Scientist: The target is the Mub B2-like domain-containing protein from Lacticaseibacillus thailandensis.

Target sequence: MTLTVYYYPATITVNPQTPAGDDPSQVGPQGPGTPVDPDDPDGPKYPAGVDTASLNRTATETVRFINGDTGATVAPSKTATITYHRTASVDVATGTVTYGAWETDNNTFAAVPAATKAGLTPD

Starting minibinder: RRVIPVIRGYPESSPDSPTAVYRYIERLSDGFVAEFVVTPDRDPELIERVSAAVADRVARIRERAR

Folding the sequences together gives this model.
Amino acid sequence: MTLTVYYYPATITVNPQTPAGDDPSQVGPQGPGTPVDPDDPDGPKYPAGVDTASLNRTATETVRFINGDTGATVAPSKTATITYHRTASVDVATGTVTYGAWETDNNTFAAVPAATKAGLTPD
Amino acid sequence: RRVIPVIRGYPESSPDSPTAVYRYIERLSDGFVAEFVVTPDRDPELIERVSAAVADRVARIRERAR
């Protein structure tokens, strides 16, 4: 009879921005049910809530250019996106997830440069 | 003709509510209209962050229209 002892970090930080090198306590997004250590398939698994969809969000601005009298489209629409990300901390023993705050590099919908030509902007 | 932003979008607070949608309309000169539709996640903190971005966008539009 052989007893194998596996050692895990008490907590793992899951960060969508930095999937970092060799530190097993600092990882990129993980699907639910993925083994924390691939060499221990019967060991702890990542819980739900630490995958890409859980750690990233977008807000999308769509600018439509419409004739105000007819409702007809008068120019192709433009899209601007703000992306938000957060970290998660996983308690390996319990599977409990604690999230950091939503962060973004710039909380501003970018100006649409093409909207400033061909008379599509005021003044 | 002045640009008048119209903001249409209501965060919904119920567990069964869809993702909050913000919509506002800027009327450009000479009969053109720009419509802005913003679809954030339903997380309350994220809604607050997105609402700030929308408010900033609307303020900049109003400044240009003055």

All structures and binding changes here are computed predictions, not measurements.

Binder Val37 makes a backbone hydrogen bond with target Thr62. Does mutating valine 37 to threonine improve binding?

Colleague: No, predicted binding is on a par, so the starting design remains our template. Thr37 keeps that bond, which needs no particular side chain. A few contacts appear around target Leu120 and Thr121, with no clear benefit.

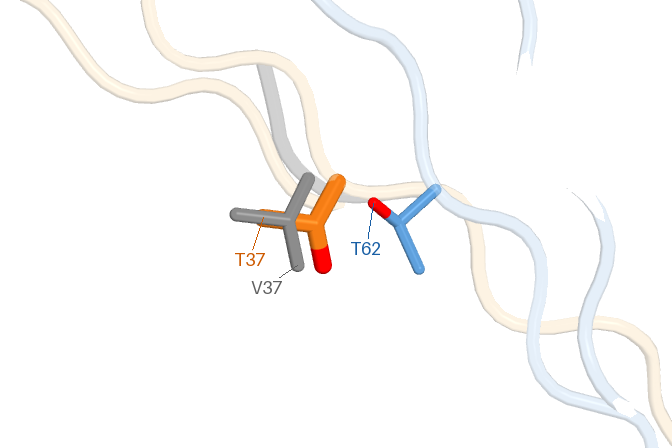
Valine 37 to threonine beside target Thr62, with the old side chain gray, the new one orange and target residues blue. Each close-up shows one of several predicted models, with close polar atoms joined by dashes; the text goes by what most predictions agree on, which may be fewer bonds.

Scientist: Binder Tyr24 hydrogen-bonds to target Glu61. Would I regret ordering tyrosine 24 to arginine?

Colleague: Probably; predicted binding gets worse. The variant has no reliable placement. Arginine might seem a natural partner for glutamate, but perhaps the stiffer ring positions its hydrogen bond better.

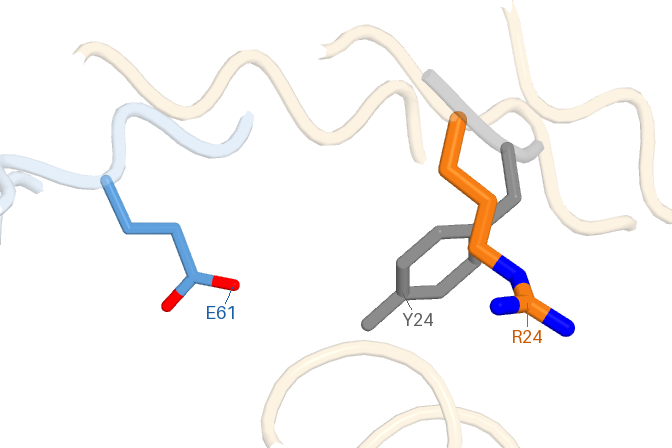
Tyrosine 24 to arginine, with target Glu61.

Scientist: Binder Val33 pairs with target Ile66 and touches Gly68, Glu35 forms a salt bridge with target Arg64, and Asp43 engages target Arg86 and Trp102. What is your estimate for valine 33 to lysine, glutamate 35 to arginine and aspartate 43 to methionine?

Colleague: They weaken binding, by this estimate, and leave the pose uncertain. Removing two acidic partners of target arginines is a plausible cause, though the mutations aren't separated.

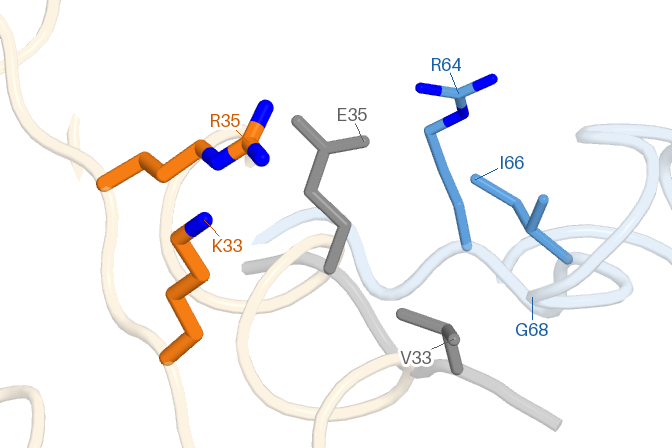
Glutamate 35 to arginine and valine 33 to lysine, overlaid on the template's pose near target Arg64, Ile66 and Gly68.

Scientist: Binder Leu28 rests against target Leu120, Phe32 against target Val74, and Val37 pairs with target Thr62. Do leucine 28 to phenylalanine, phenylalanine 32 to threonine and valine 37 to threonine improve on the template?

Colleague: Yes, predicted binding improves, and this becomes the template. Phe28 reaches target Phe65, Ala115, Thr121 and Pro122, Thr32 only grazes the surface, and Thr37 keeps its backbone bond. Since Thr37 alone is neutral, the gain probably involves the other two mutations.

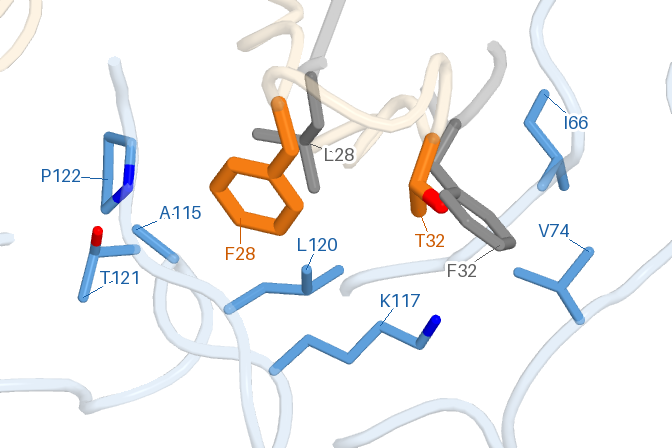
Leucine 28 to phenylalanine and phenylalanine 32 to threonine, with target Val74, Ala115, Leu120, Thr121 and Pro122.

Scientist: Binder Glu35 holds target Arg64 through both backbone and charge. Is glutamate 35 to lysine something I'd regret?

Colleague: Probably; modelled binding gets far worse, with no dependable pose. The likely reason is that a salt bridge gives way to two neighboring positive charges.

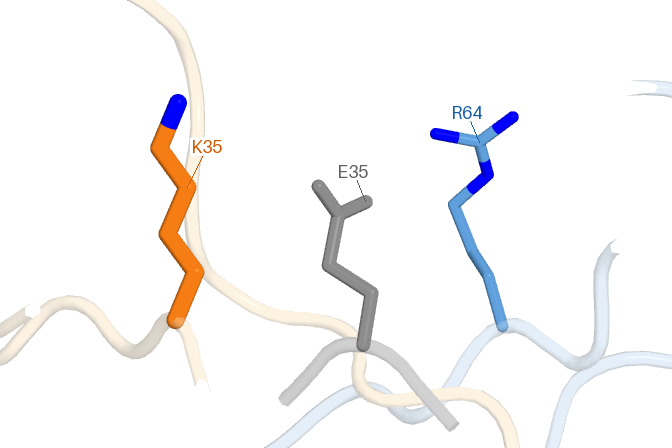
Glutamate 35 to lysine, overlaid on the template's pose beside target Arg64.

Scientist: Binder Val33 contacts target Ile66 and Gly68, and Phe36 contacts target Val63 and Ala115. Do valine 33 to leucine and phenylalanine 36 to tyrosine strengthen, weaken or preserve binding?

Colleague: They strengthen it, by this estimate, and both enter the template. Leu33 keeps the same partners, while Tyr36 lies against target Glu61 and Val63. The binder shifts, gaining helix contacts with target Trp102 and Asn107 but losing hydrogen bonds to Thr58. The new seating may explain the gain; neither mutation can take sole credit.

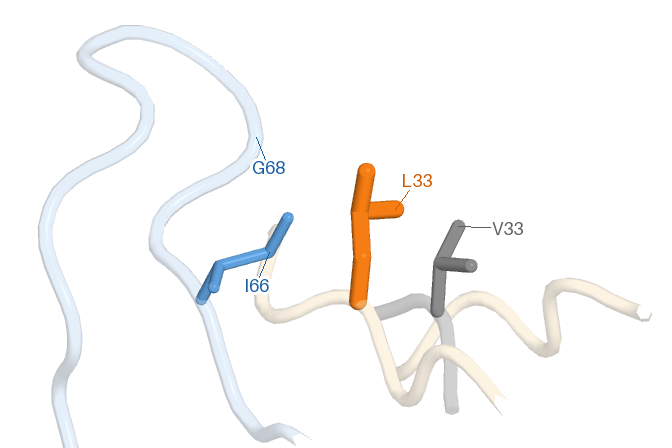
Valine 33 to leucine, with target Ile66 and Gly68.

Scientist: Binder Phe28 now sits against target Leu120. Does phenylalanine 28 to arginine improve binding?

Colleague: No, predicted binding declines sharply. Arg28 merely brushes target Phe65, and the binder moves, losing contacts with target Ile66, Glu61 and Trp102. A flexible, charged side chain seems a poor substitute for the ring's packing.

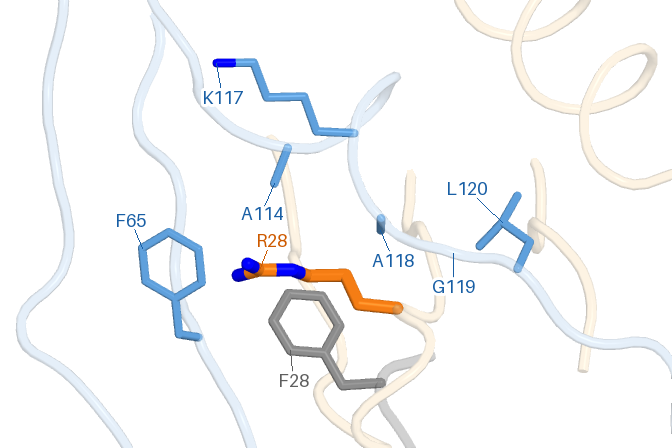
Phenylalanine 28 to arginine, with target Phe65, Lys117 and Leu120.

Scientist: Binder Leu33 touches target Ile66 and Gly68, Asp41 grazes target Arg57, and Leu46 nestles among target Arg57, Tyr84 and Trp102. Would I regret leucine 33 to tyrosine, aspartate 41 to glutamate and leucine 46 to glutamate?

Colleague: Probably; expected binding is far worse, and no clear pose emerges. I suspect the cost of burying Glu46 against aromatic rings, but the other mutations may contribute.

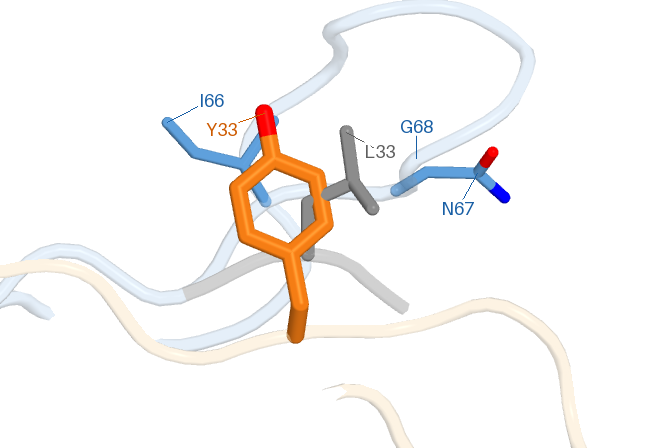
Leucine 33 to tyrosine, with target Ile66, Asn67 and Gly68.

Scientist: Binder Ser14 has no lasting target contact. The binder's own Arg57, on its helix, forms a salt bridge with target Glu61 and contacts Phe109 and Ala110. What do you estimate for serine 14 to proline with arginine 57 to glutamate?

Colleague: Much weaker binding, by this estimate, with an unsettled pose. Glu57 may repel target Glu61, and proline could also strain the binder's loop.

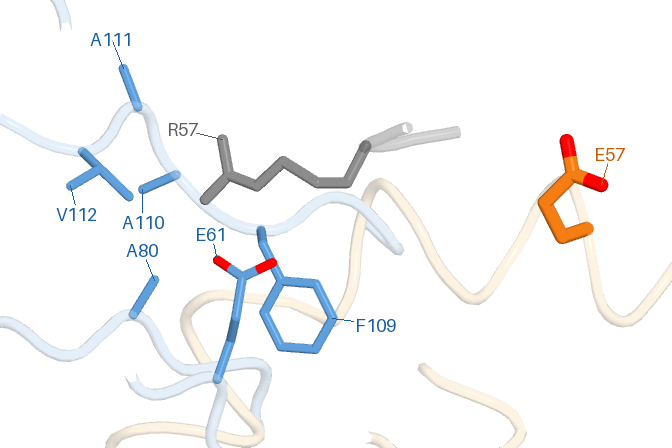
Arginine 57 to glutamate, overlaid on the template's pose near target Glu61, Phe109 and Ala110.

Scientist: Binder Ser29, in a loop, makes no consistent target contact. Does serine 29 to alanine improve binding?

Colleague: No, predicted binding is on a par, and the template stays. Ala29 finds no steady partner either, and contacts lost elsewhere, with target Ile66 and Phe109, appear to cost little.

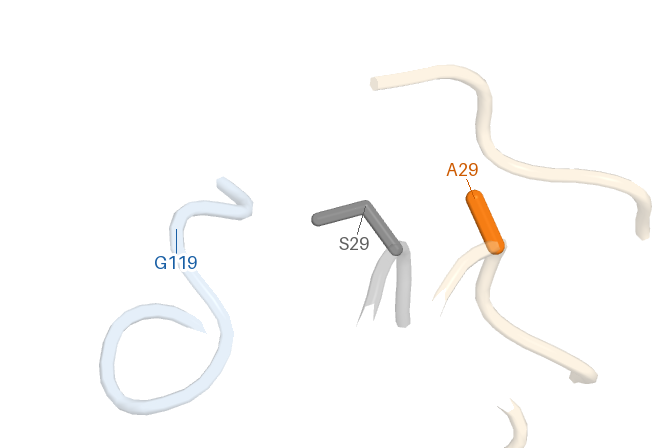
Serine 29 to alanine, with target Gly119.

Scientist: Binder Glu35 pairs with target Arg64, and Thr37 with target Thr62. Would I regret ordering glutamate 35 to arginine with threonine 37 to glutamate?

Colleague: Probably; computed binding gets far worse. The variant can't be placed reliably. Positive charge facing target Arg64 is again the suspect, and an acid two positions along doesn't rescue it.

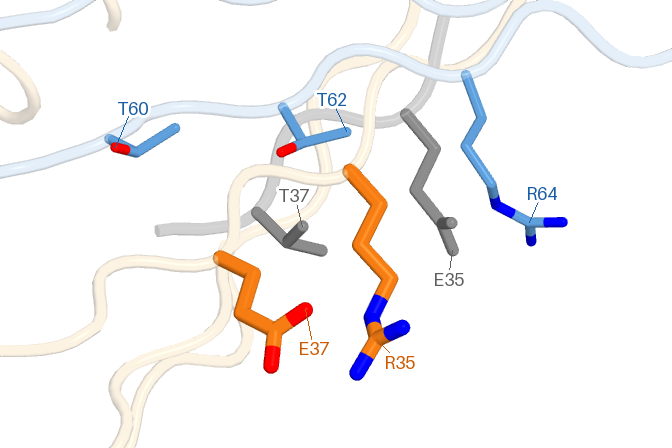
Glutamate 35 to arginine and threonine 37 to glutamate, overlaid on the template's pose near target Thr60, Thr62 and Arg64.

Scientist: Binder Ser29 lacks a steady partner, and Asp30 just brushes target Lys117 and Ala118. Do serine 29 to asparagine and aspartate 30 to glutamate strengthen, weaken or preserve binding?

Colleague: They weaken it greatly, by this estimate, leaving no trustworthy pose. Those sparse contacts don't explain it. Perhaps the mutations disturb the turn between two binder strands.

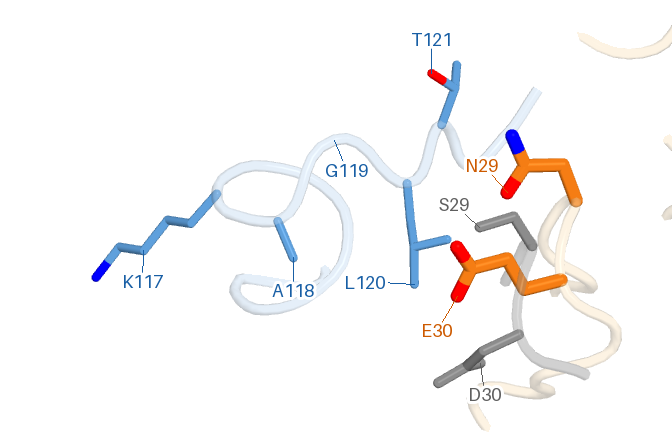
Serine 29 to asparagine and aspartate 30 to glutamate, with target Lys117 through Thr121.

Scientist: Binder Arg8 has no regular target contact, while Asp43 touches and hydrogen-bonds to target Trp102. Does arginine 8 to lysine with aspartate 43 to tyrosine improve binding?

Colleague: No, predicted binding declines steeply, and the placement is uncertain. Tyrosine may be too bulky for the small acid's site, although Lys8 isn't tested separately.

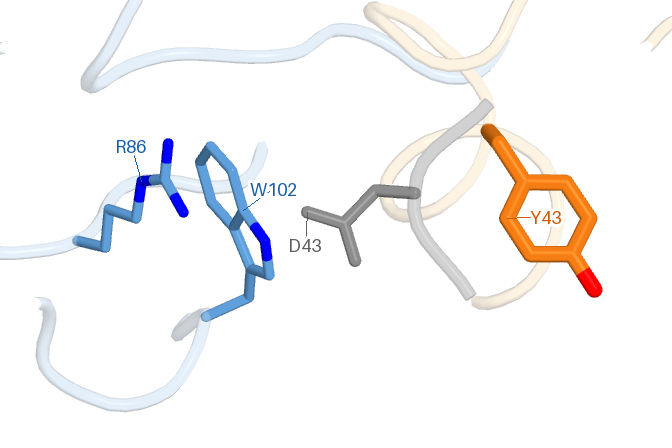
Aspartate 43 to tyrosine, overlaid on the template's pose near target Arg86 and Trp102.

Scientist: Binder Tyr10 has no stable target contact, Leu33 meets target Ile66 and Gly68, and Ala34 meets target Phe65. Would I regret tyrosine 10 to threonine, leucine 33 to tyrosine and alanine 34 to isoleucine?

Colleague: Probably; modelled binding gets far worse. Tyr33 keeps the backbone bond to Ile66 but not the packing, Ile34 still meets Phe65, and hydrogen bonds to target Trp102 and Phe109 disappear. These modest changes don't fully explain the drop; crowding or a disturbed binder sheet might.

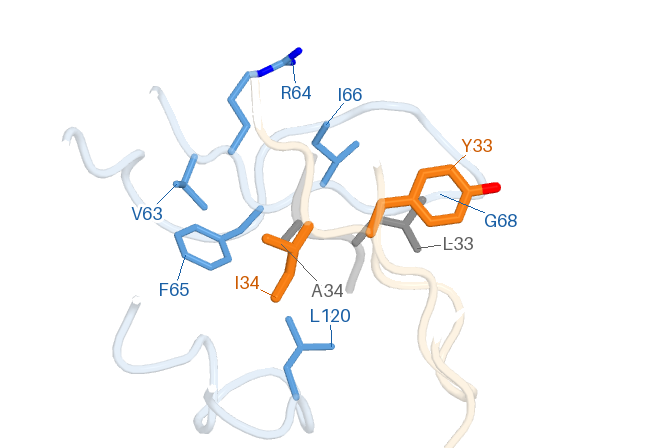
Leucine 33 to tyrosine and alanine 34 to isoleucine, with target Phe65, Ile66 and Gly68.

Scientist: Binder Arg57 has its salt bridge to target Glu61, packing with Phe109 and a hydrogen bond to the Ala110 backbone. What is your estimate for arginine 57 to leucine?

Colleague: It strengthens binding, by this estimate, and joins the template. Leu57 lies against target Phe109 and Ala111. The pose shifts, shedding some contacts while binder Tyr36 moves from target Glu61 to Ala111 and Val112, hydrogen-bonding to the latter's backbone. This closer nonpolar fit apparently outweighs the salt bridge.

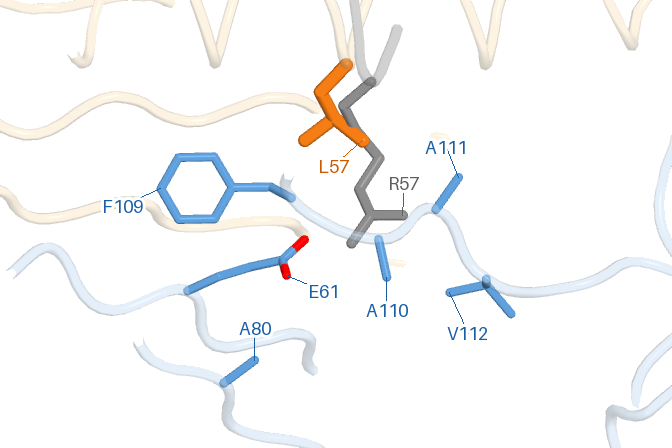
Arginine 57 to leucine, with target Glu61, Phe109, Ala111 and Val112.

Scientist: Binder Pro5 has no steady target contact, Phe28 now meets target Lys117, Thr121 and Pro122, and Leu57 covers target Phe109 and Ala111. Do proline 5 to leucine, phenylalanine 28 to arginine and leucine 57 to glutamate improve binding?

Colleague: No, predicted binding falls a long way, without a convincing pose. Putting charges at two packing positions is a likely cause, though the blame can't be divided.

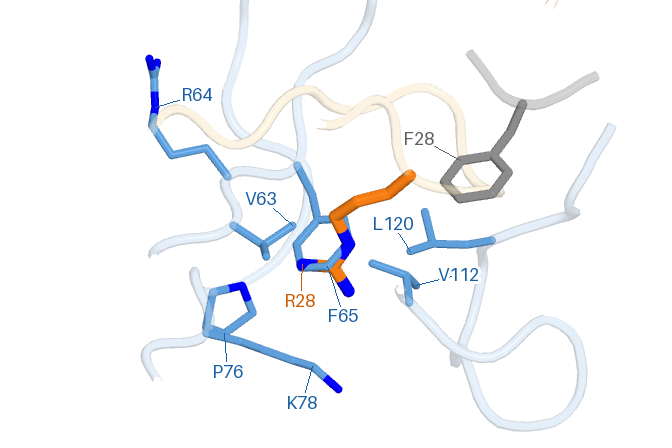
Phenylalanine 28 to arginine, overlaid on the template's pose near target Phe65, Val112 and Leu120.

Scientist: Binder Arg2 lacks a regular target partner, Phe28 has those same contacts, and Ala53 touches target Asn107 and Phe109. Would I regret arginine 2 to leucine, phenylalanine 28 to leucine and alanine 53 to proline?

Colleague: Probably; expected binding is far worse, and the pose is unresolved. Proline lacks the backbone hydrogen a helix needs and may kink this one. Losing the ring could add to that.

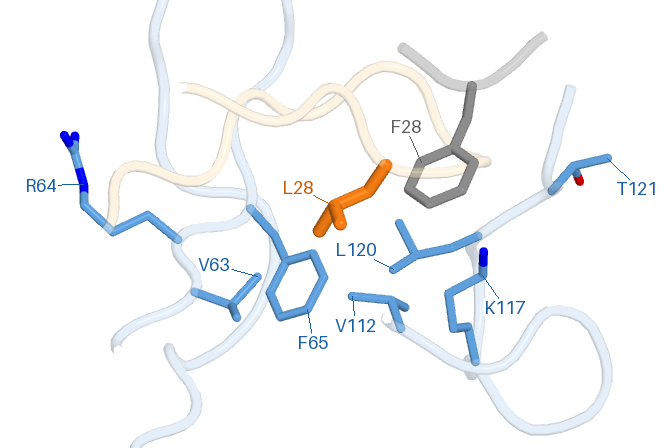
Phenylalanine 28 to leucine, overlaid on the template's pose near target Phe65, Lys117 and Thr121.

Scientist: Binder Arg49 contacts target Tyr84 and Trp102 and forms a salt bridge with Glu103, while Phe28 lies on the target loop around Thr121. Does phenylalanine 28 to arginine with arginine 49 to leucine strengthen, weaken or preserve binding?

Colleague: It preserves it, by this estimate, so the template is unchanged. Arg28 only skims target Phe65, Val112 and Ala114. Leu49 settles against target Tyr84 and Trp102, with a backbone hydrogen bond to Asn107, which may offset the lost ring.

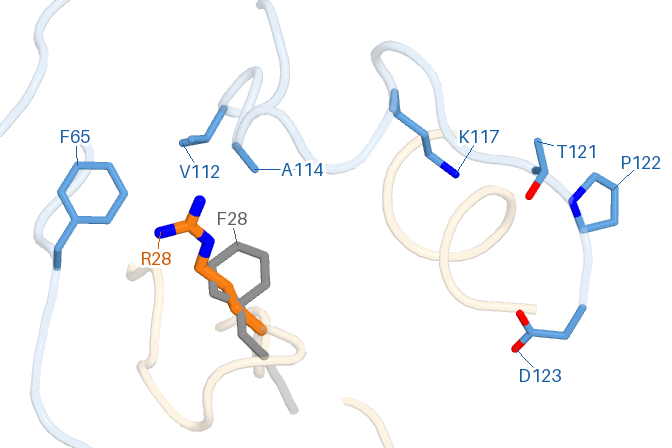
Phenylalanine 28 to arginine, with target Phe65, Val112, Ala114 and Thr121.

Scientist: With binder Phe28 against target Lys117, Thr121 and Pro122, does phenylalanine 28 to arginine alone improve on this template?

Colleague: No, predicted binding declines sharply, with no reliable pose. The previous variant differs only by Leu49, so that leucine appears to compensate for Arg28. Whether it helps alongside Phe28 is untested.

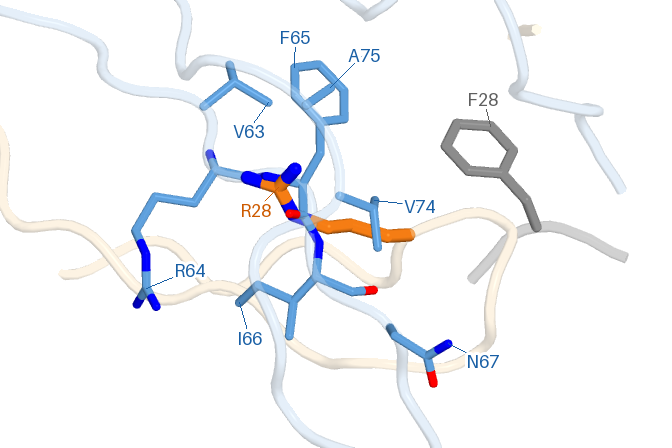
Phenylalanine 28 to arginine, overlaid on the template's pose near target Phe65, Ile66 and Val74.

Scientist: Which design comes out best overall?

Colleague: The current template, carrying Phe28, Thr32, Leu33, Tyr36, Thr37 and Leu57. It is predicted to bind far better than the start, with a confidently modelled interface.

Its sequence: RRVIPVIRGYPESSPDSPTAVYRYIERFSDGTLAEYTVTPDRDPELIERVSAAVADLVARIRERAR

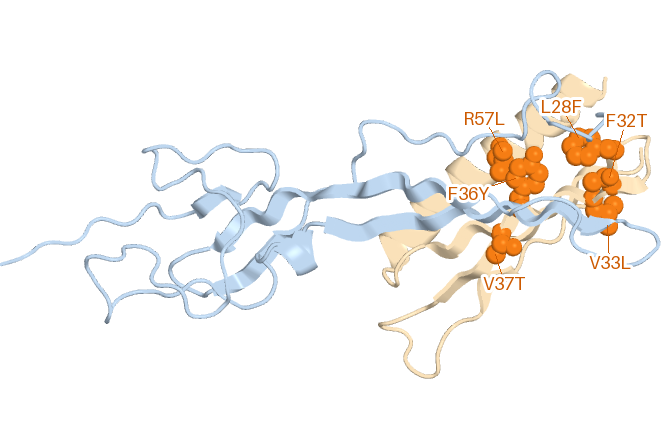
The final complex, with the target pale blue, the binder pale orange and side chains that differ from the start as orange spheres.

Scientist: What does this target want from a binder?

Colleague: The predictions favor a binder strand, from Gly31 to Thr39, pairing backbone to backbone with target Thr60 through Gly68. Along it, they favor an acid at 35 facing target Arg64 and an aromatic at 36, where tyrosine reaches the target Val112 backbone. Position 37 accepts valine or threonine. On the neighboring strand, Phe28 suits the target loop around Thr121 and Pro122.

On the binder's helix, they favor nonpolar side chains: Leu46, Val50, Ala53 and Leu57 cover target Tyr84, Trp102, Phe109 and Ala111. Just before the helix, binder Asp43 supplies a small acid for target Arg86 and Trp102.

They disfavor positive charge at binder position 35, arginine at 24 and uncompensated arginine at 28. Less certainly, because these mutations come in groups, they also argue against acids at 46 or 57, proline in the helix, bulky residues at 33, 34 or 43, and changing both turn residues at 29 and 30.